# Side-chain substitutions in a minibinder against a DUF2190 family protein

The target is a DUF2190 family protein from Lachnospiraceae.

Target sequence: MKRELYNNVKLIPGGTAVAIDRSGFLSAIVAASVTTAADGQKVAFSVTHCDTQDGEFVAVDDDHIGIDGPLREAAVKTGDMLNVDIDLLGCKQYIKITPTTEATVVYAVVLGDPAQAPV

Starting binder sequence: GYSKKEQKKIKKEVYKLFDEMSKVNEELKELVRKGKLSKKIKKELRREMKNLVSKIANLAVSLAEYDPEFVEKIEKLLQKQVKEFDKNIN

In silico complex, binder last:
């Protein structure tokens, strides 16, 4: 039997319609760069999950999203970098992460979190 | 959009951040060798490594429209550094 080749980190560019298969990962980080923000504009992300790639995605409980500071919605400036921590323990296999904001962001999802030891 | 000059500057910054990750891994190896890797120090090193991963991801993704092969390269380099970190931190 071939040893399973776990990638301890996976970097997935944002902006795709395809659901992310989080199998094998207990955490994610949304890493975002604000490319354009007018005064008072904010950045937030919606996190949804489903057991299947094409099913009906529903919101994850707030307990899965990091709570340090304004993690779901923050006032931003052009050039700001943001992180949103997501705890995937107990989430369904497929996740979608979508900005819900007027500011323009470029973002990626980093599966895996070296700040948390695997259980 | 980014000019070619700006893209090169961003790539340089990414590689500088990988140099910082390498220093974190070398510090970790030294602490393990000396038997000085306390729980408090582990937490600090994990936070530092997470911050570096996040900064690299932010910069790399800003180039995804211009050079998607660069993003794939960065993912592989991250995997190597984090794998080394995980081996030593545990």

All structures and effects on binding described here are computed, and none has been measured.

## Where the binder's second and third helices meet the target

Problem: After Leu78 to Arg in the starting binder, does predicted binding go down?

Solution: Yes, it goes down sharply. Leu78, on the third helix, only grazes target Val9, and with Arg the binder cannot be placed reliably. A long, charged side chain probably suits this nonpolar spot poorly. The starting design remains the baseline, the best design so far.

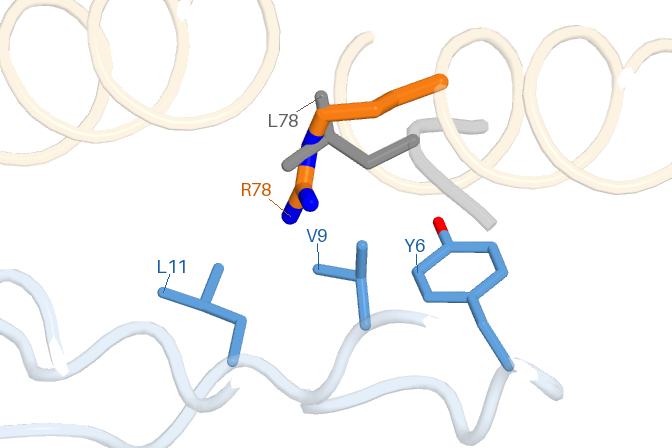
Binder Leu78 to Arg, with the old side chain in gray, the new one in orange, and target Tyr6, Val9 and Leu11 in blue. Each close-up shows one of several predicted models, with close polar atoms joined by dashes; the text counts only contacts that most of the models share.

Problem: Does binder Lys50 to Thr favor predicted binding or disfavor it?

Solution: Neither, it seems. Lys50, on the second helix, rests against target Ile29 and forms a salt bridge with target Asp85. Thr keeps only a faint contact with Ile29, which suggests that the charge pair is dispensable here. The baseline keeps Lys.

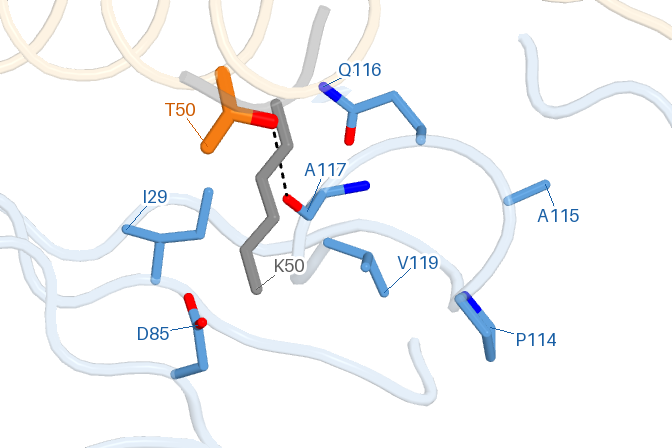
Binder Lys50 to Thr, with target residues including Ile29 and Asp85.

Problem: Is the binder's Asn58 to Gln variant predicted to hold the target more tightly?

Solution: Seemingly not; its grip stays similar. Asn58, on the second helix, lies against target Ala31 and Met81 and hydrogen-bonds to the backbone of target Ala32. Gln keeps these contacts, packs against Ala32, and adds hydrogen bonds to target Asn83 and the backbone of target Leu82. Binder Asp86 also comes near target Asp113, and their repulsion may offset the gains. Asn stays.

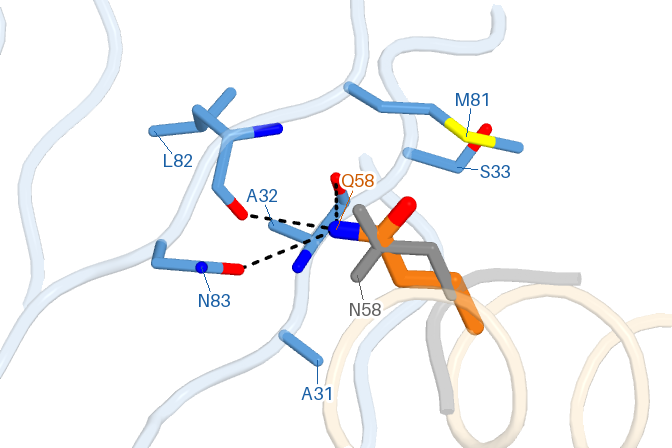
Binder Asn58 to Gln, with target residues including Ala31, Ala32, Met81 and Asn83.

Problem: Will Lys50 to Met let the binder engage the target more strongly?

Solution: No, less strongly, according to the prediction. Lys50 reaches target Ile29 and Asp85, whereas the Met variant has no dependable bound arrangement. Lost charge alone is an unlikely cause, since uncharged Thr is tolerated. Met is set aside.

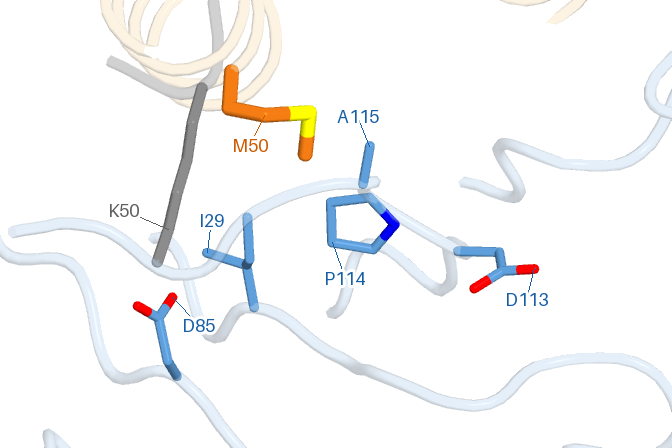
Binder Lys50 to Met, with target residues including Ile29 and Asp85.

Problem: Should binder Val53 to Trp be considered a gain-of-binding variant?

Solution: No, it is predicted to lose a great deal of binding. Val53, on the second helix, just brushes target Val110, and with Trp the complex becomes uncertain. The large ring may not fit, since a light contact need not mean spare room. Val is retained.

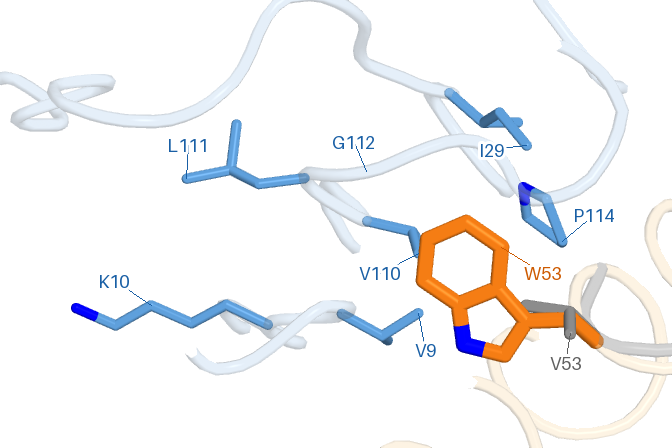
Binder Val53 to Trp, overlaid on the baseline pose, with target residues including Val9, Ile29 and Val110.

Problem: Does the binder's Glu75 to Met variant outperform the baseline in predicted binding?

Solution: No, it underperforms. Glu75, on the third helix, lies along target Lys10 and Leu11 and hydrogen-bonds to the Leu11 backbone. Met is a poor hydrogen-bond acceptor, which may be why this variant has no convincing placement. The baseline is unchanged.

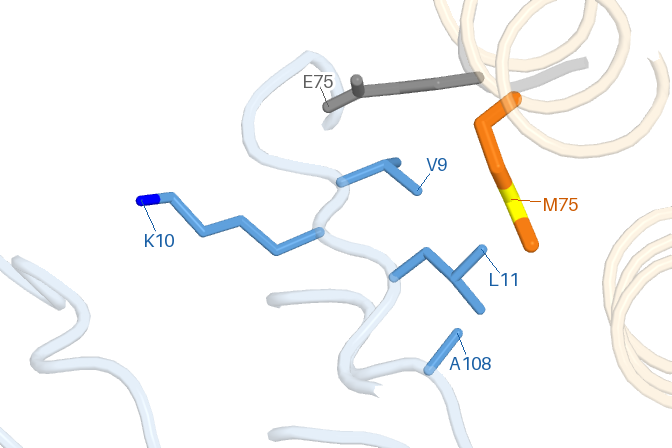
Binder Glu75 to Met, with target Val9, Lys10, Leu11 and Ala108.

## The third helix and the target's N-terminal segment

Problem: After binder Val82 to Leu, does predicted binding fall?

Solution: No, it rises instead, by a wide margin. Val82 sits against target Asn8 and Val9, while the longer Leu reaches the ring of target Tyr6. Binder Leu78 also settles against target Val9, and binder Gln79 gains a hydrogen bond to the backbone of target Asn7. The helix seems to seat better along this loop, and Leu82 enters the baseline.

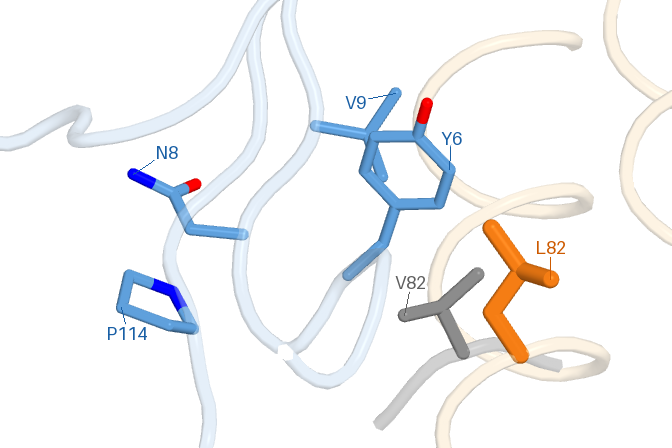
Binder Val82 to Leu, with target Tyr6, Asn8, Val9 and Pro114.

Problem: Does binder Ile74 to Thr favor or disfavor binding?

Solution: It favors binding in the prediction. Ile74 hardly reaches target Leu11, whereas Thr makes firm contact with it. The smaller side chain may let the helix sit closer to the target's strand. Thr74 is carried forward alongside Leu82.

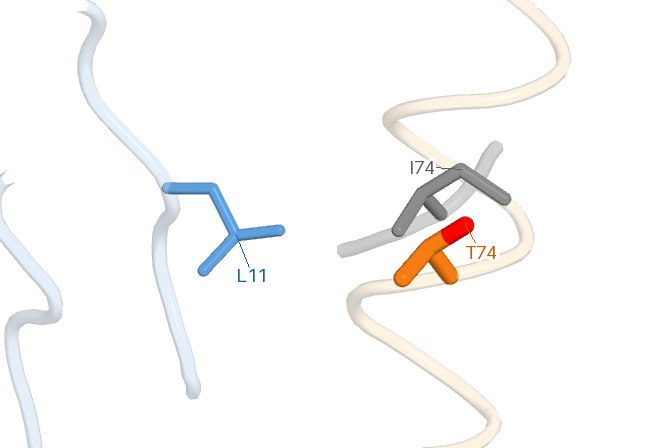
Binder Ile74 to Thr, with target Leu11.

Problem: Does the binder's Glu75 to Gly variant hold on to the target more tightly?

Solution: Seemingly not; its predicted grip loosens greatly. In this baseline Glu75 spans target Val9, Lys10 and Leu11 and still bonds to the Leu11 backbone. Gly leaves the bound position in doubt, probably because it has no side chain to make those contacts and tends to destabilize helices. Glu stays.

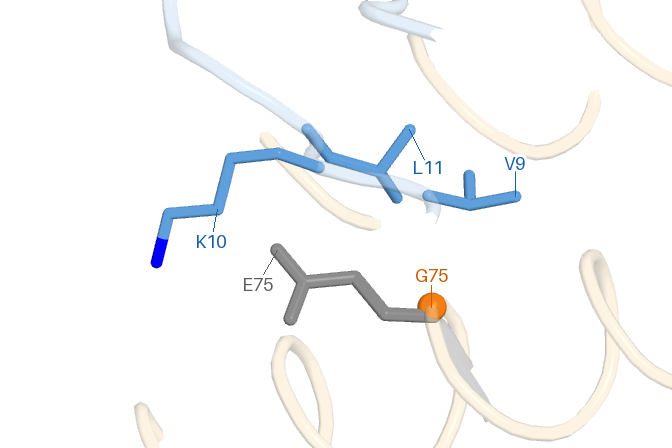
Binder Glu75 to Gly, overlaid on the baseline pose, with target Val9, Lys10 and Leu11.

## Charged side chains along the target's strands

Problem: Will Lys55 to Ala let the binder engage the target more strongly?

Solution: No, it is expected to engage less strongly. Lys55, on the second helix, leans on target Met81, while Ala makes no consistent contact. The hydrocarbon stem of lysine probably supplies packing that a methyl group is too short to provide. Lys is kept.

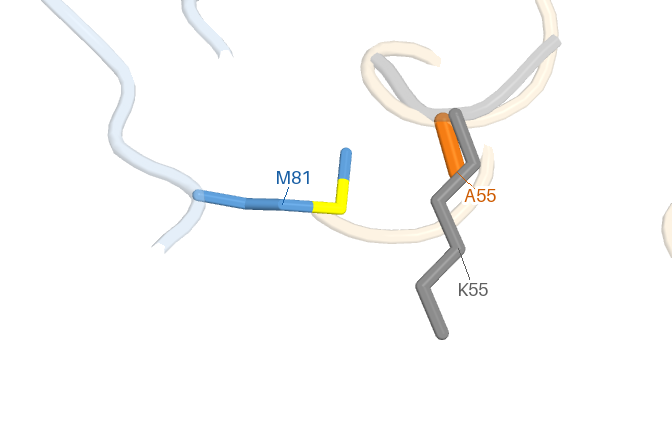
Binder Lys55 to Ala, with target Met81.

Problem: Does binder Lys50 to Ala count as a gain-of-binding variant?

Solution: No, it loses predicted binding. Here Lys50 forms salt bridges with target Asp68 and Asp85 and rests on target Asn83, whereas Ala only skims target Met1 and Asn83. Given the earlier tolerance of Thr, the cost may come from losing both bulk and charge, though the baseline has also changed. Ala is not adopted.

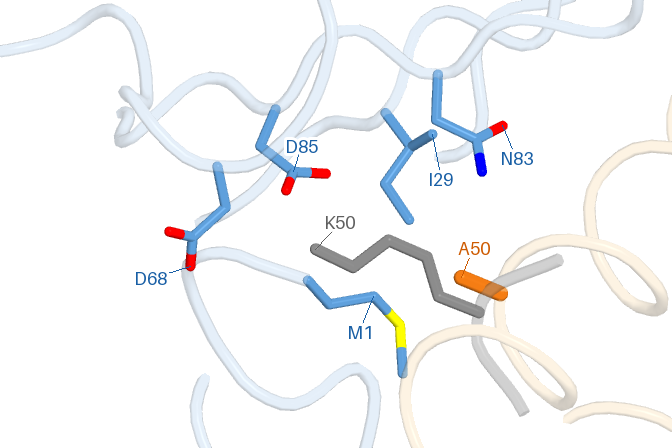
Binder Lys50 to Ala, with target Met1, Ile29, Asp68, Asn83 and Asp85.

Problem: Does the binder's Glu75 to Val variant outperform the baseline at binding?

Solution: No, it is predicted to underperform badly. The contacts of Glu75 with target Val9, Lys10 and Leu11 give way to an unresolved complex. Val is short and its side chain cannot hydrogen-bond to the Leu11 backbone, a likely reason for the drop. The baseline stands.

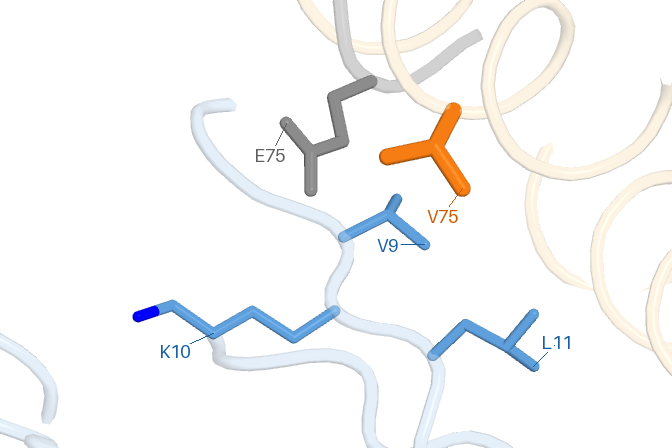
Binder Glu75 to Val, with target Val9, Lys10 and Leu11.

Problem: After binder Glu75 to Lys, does computed binding go down?

Solution: Yes, steeply, and no reliable complex emerges. Lys has length, but it cannot accept a hydrogen bond from the backbone of target Leu11 as Glu can, and it would put positive charge near target Lys10. All four replacements lack a good acceptor, which points to that bond as an anchor. Glu is retained.

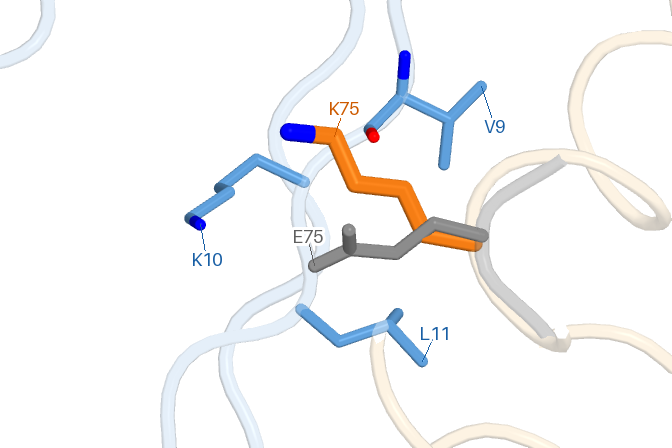
Binder Glu75 to Lys, overlaid on the baseline pose, with target Val9, Lys10 and Leu11.

## Packing and hydrogen bonds across the strand surface

Problem: Does binder Val53 to Ala favor predicted binding or disfavor it?

Solution: It strongly disfavors it. Val53 now fits against target Val110, and Ala makes no lasting contact. Binder Asn58 gains contact with target Met81 and a hydrogen bond to the backbone of target Val106, evidently without making up the loss. Since Trp also fares poorly, the site seems to need an intermediate size. Val stays.

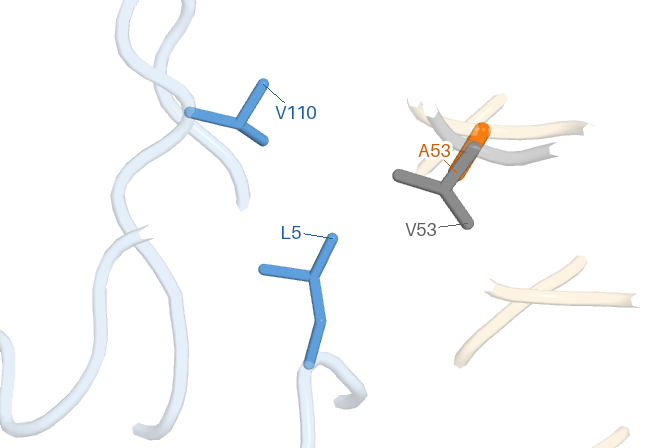
Binder Val53 to Ala, with target Leu5 and Val110.

Problem: Does the binder's Ser54 to Ala variant grip the target more tightly?

Solution: Seemingly not; its modeled grip loosens. Ser54, on the second helix, hydrogen-bonds to target Asn83, while Ala has only glancing contacts with target Ile29, Ala31 and Asn83. Binder Asp86 also loses its contact with target Tyr6. The hydroxyl appears useful, and the baseline keeps Ser.

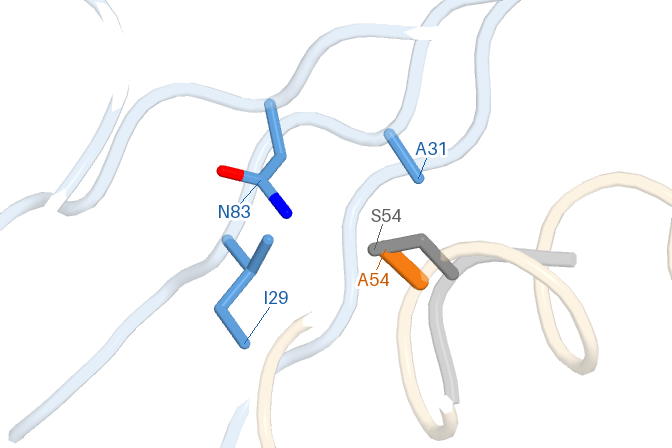
Binder Ser54 to Ala, with target Ile29, Ala31 and Asn83.

Problem: Will Thr74 to Lys let the binder engage the target more strongly?

Solution: No, far less strongly in the prediction. Thr74 nestles against target Leu11, and with Lys the binder's placement is uncertain. A long, charged side chain is probably hard to accommodate so near that leucine. Thr remains.

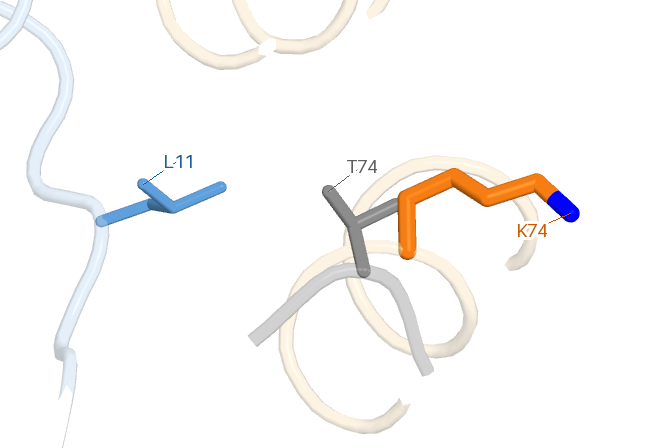
Binder Thr74 to Lys, with target Leu11.

Problem: Should binder Asn58 to Leu be considered a gain-of-binding variant?

Solution: Yes, it gains predicted binding. In this baseline Asn58 offers a hydrogen bond to the backbone of target Ala31. Leu trades it for packing against target Ala31, Ala32, Met81, Val106 and Tyr107. This largely nonpolar patch seems to reward hydrophobic coverage, consistent with the earlier lack of gain from polar Gln. Leu58 joins the baseline.

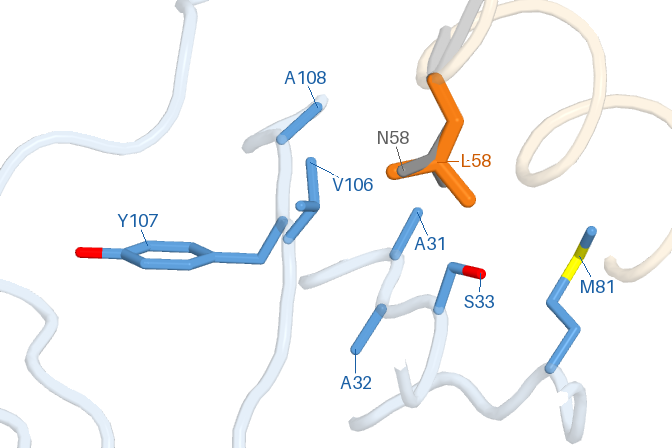
Binder Asn58 to Leu, with target residues including Ala31, Ala32, Met81, Val106 and Tyr107.

Problem: Does the binder's Lys50 to Ile variant outperform the baseline in predicted binding?

Solution: No, they perform alike. Lys50 lies against target Asn83 and Asp85, forming a salt bridge with the latter. Ile instead meets target Ile29, Asn83 and Val119, while binder Lys83 picks up target Tyr6. The added packing may balance the lost charge pair. The baseline keeps Lys50.

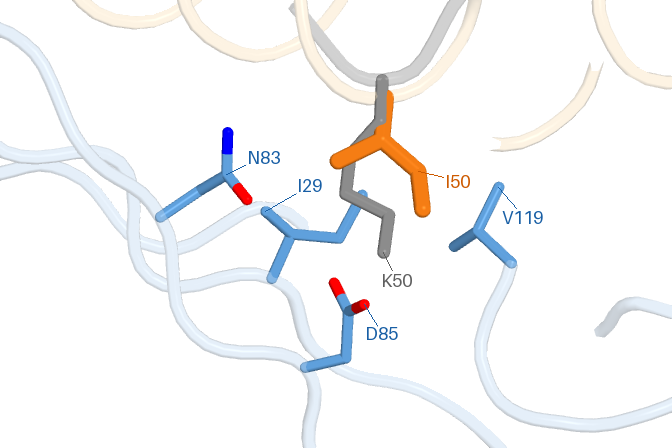
Binder Lys50 to Ile, with target Ile29, Asn83, Asp85 and Val119.

Problem: After binder Asn51 to Asp, does predicted binding drop?

Solution: No, it stays level. At this position on the second helix, both residues hydrogen-bond to target Asn83. They are similar in shape and both carry an oxygen that can accept a hydrogen bond, which may explain the tolerance. Asn is kept.

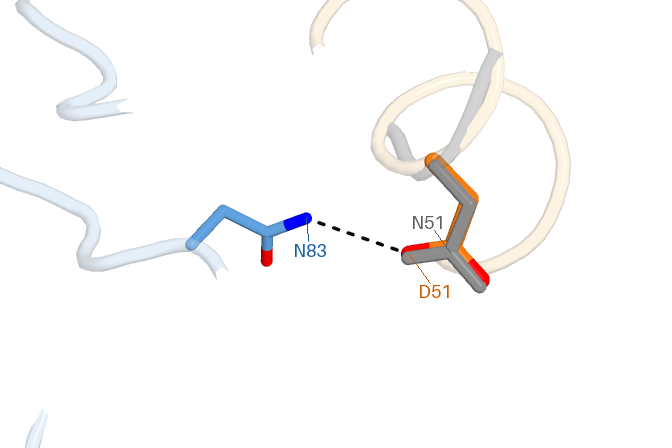
Binder Asn51 to Asp, with target Asn83.

## The interface as a whole

The best design overall carries three substitutions: Asn58 to Leu, Ile74 to Thr and Val82 to Leu. It is predicted to bind far better than the starting design, and its interface is modeled with confidence.

Final binder sequence: GYSKKEQKKIKKEVYKLFDEMSKVNEELKELVRKGKLSKKIKKELRREMKNLVSKIALLAVSLAEYDPEFVEKTEKLLQKQLKEFDKNIN

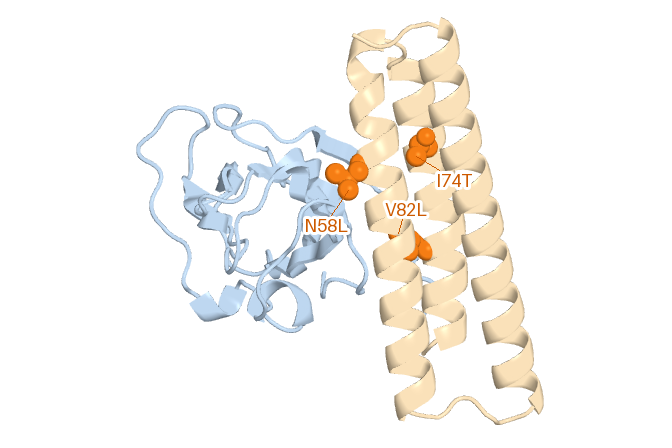
The final complex, with the target in pale blue, the binder in pale orange and the side chains that differ from the start as orange spheres.

On the binder's second helix, the predictions favor nonpolar side chains sized to their sites: Leu58 on the patch around target Ala31, Met81 and Val106, and Val53 against target Val110. They also favor a hydroxyl at binder position 54 for target Asn83, and a side chain at 55 long enough to reach target Met81. Binder position 51 accepts Asn or Asp. At binder position 50, the branched Thr and Ile each match Lys in their respective baselines, while Met and Ala fall short.

On the third helix, the predictions favor Glu75 for its bond to the backbone of target Leu11, compact Thr74 against that same leucine, and Leu82 reaching target Tyr6. Binder Leu78 covers target Val9 and Leu11. Binder Val61, Val71, Gln79 and Asp86 complete the modeled interface, although no variant tests them.

The changes to the binder that the predictions most discourage are a long, positive side chain at 74 or 78, a much larger or smaller one at 53, and the loss of the hydrogen-bond acceptor at 75.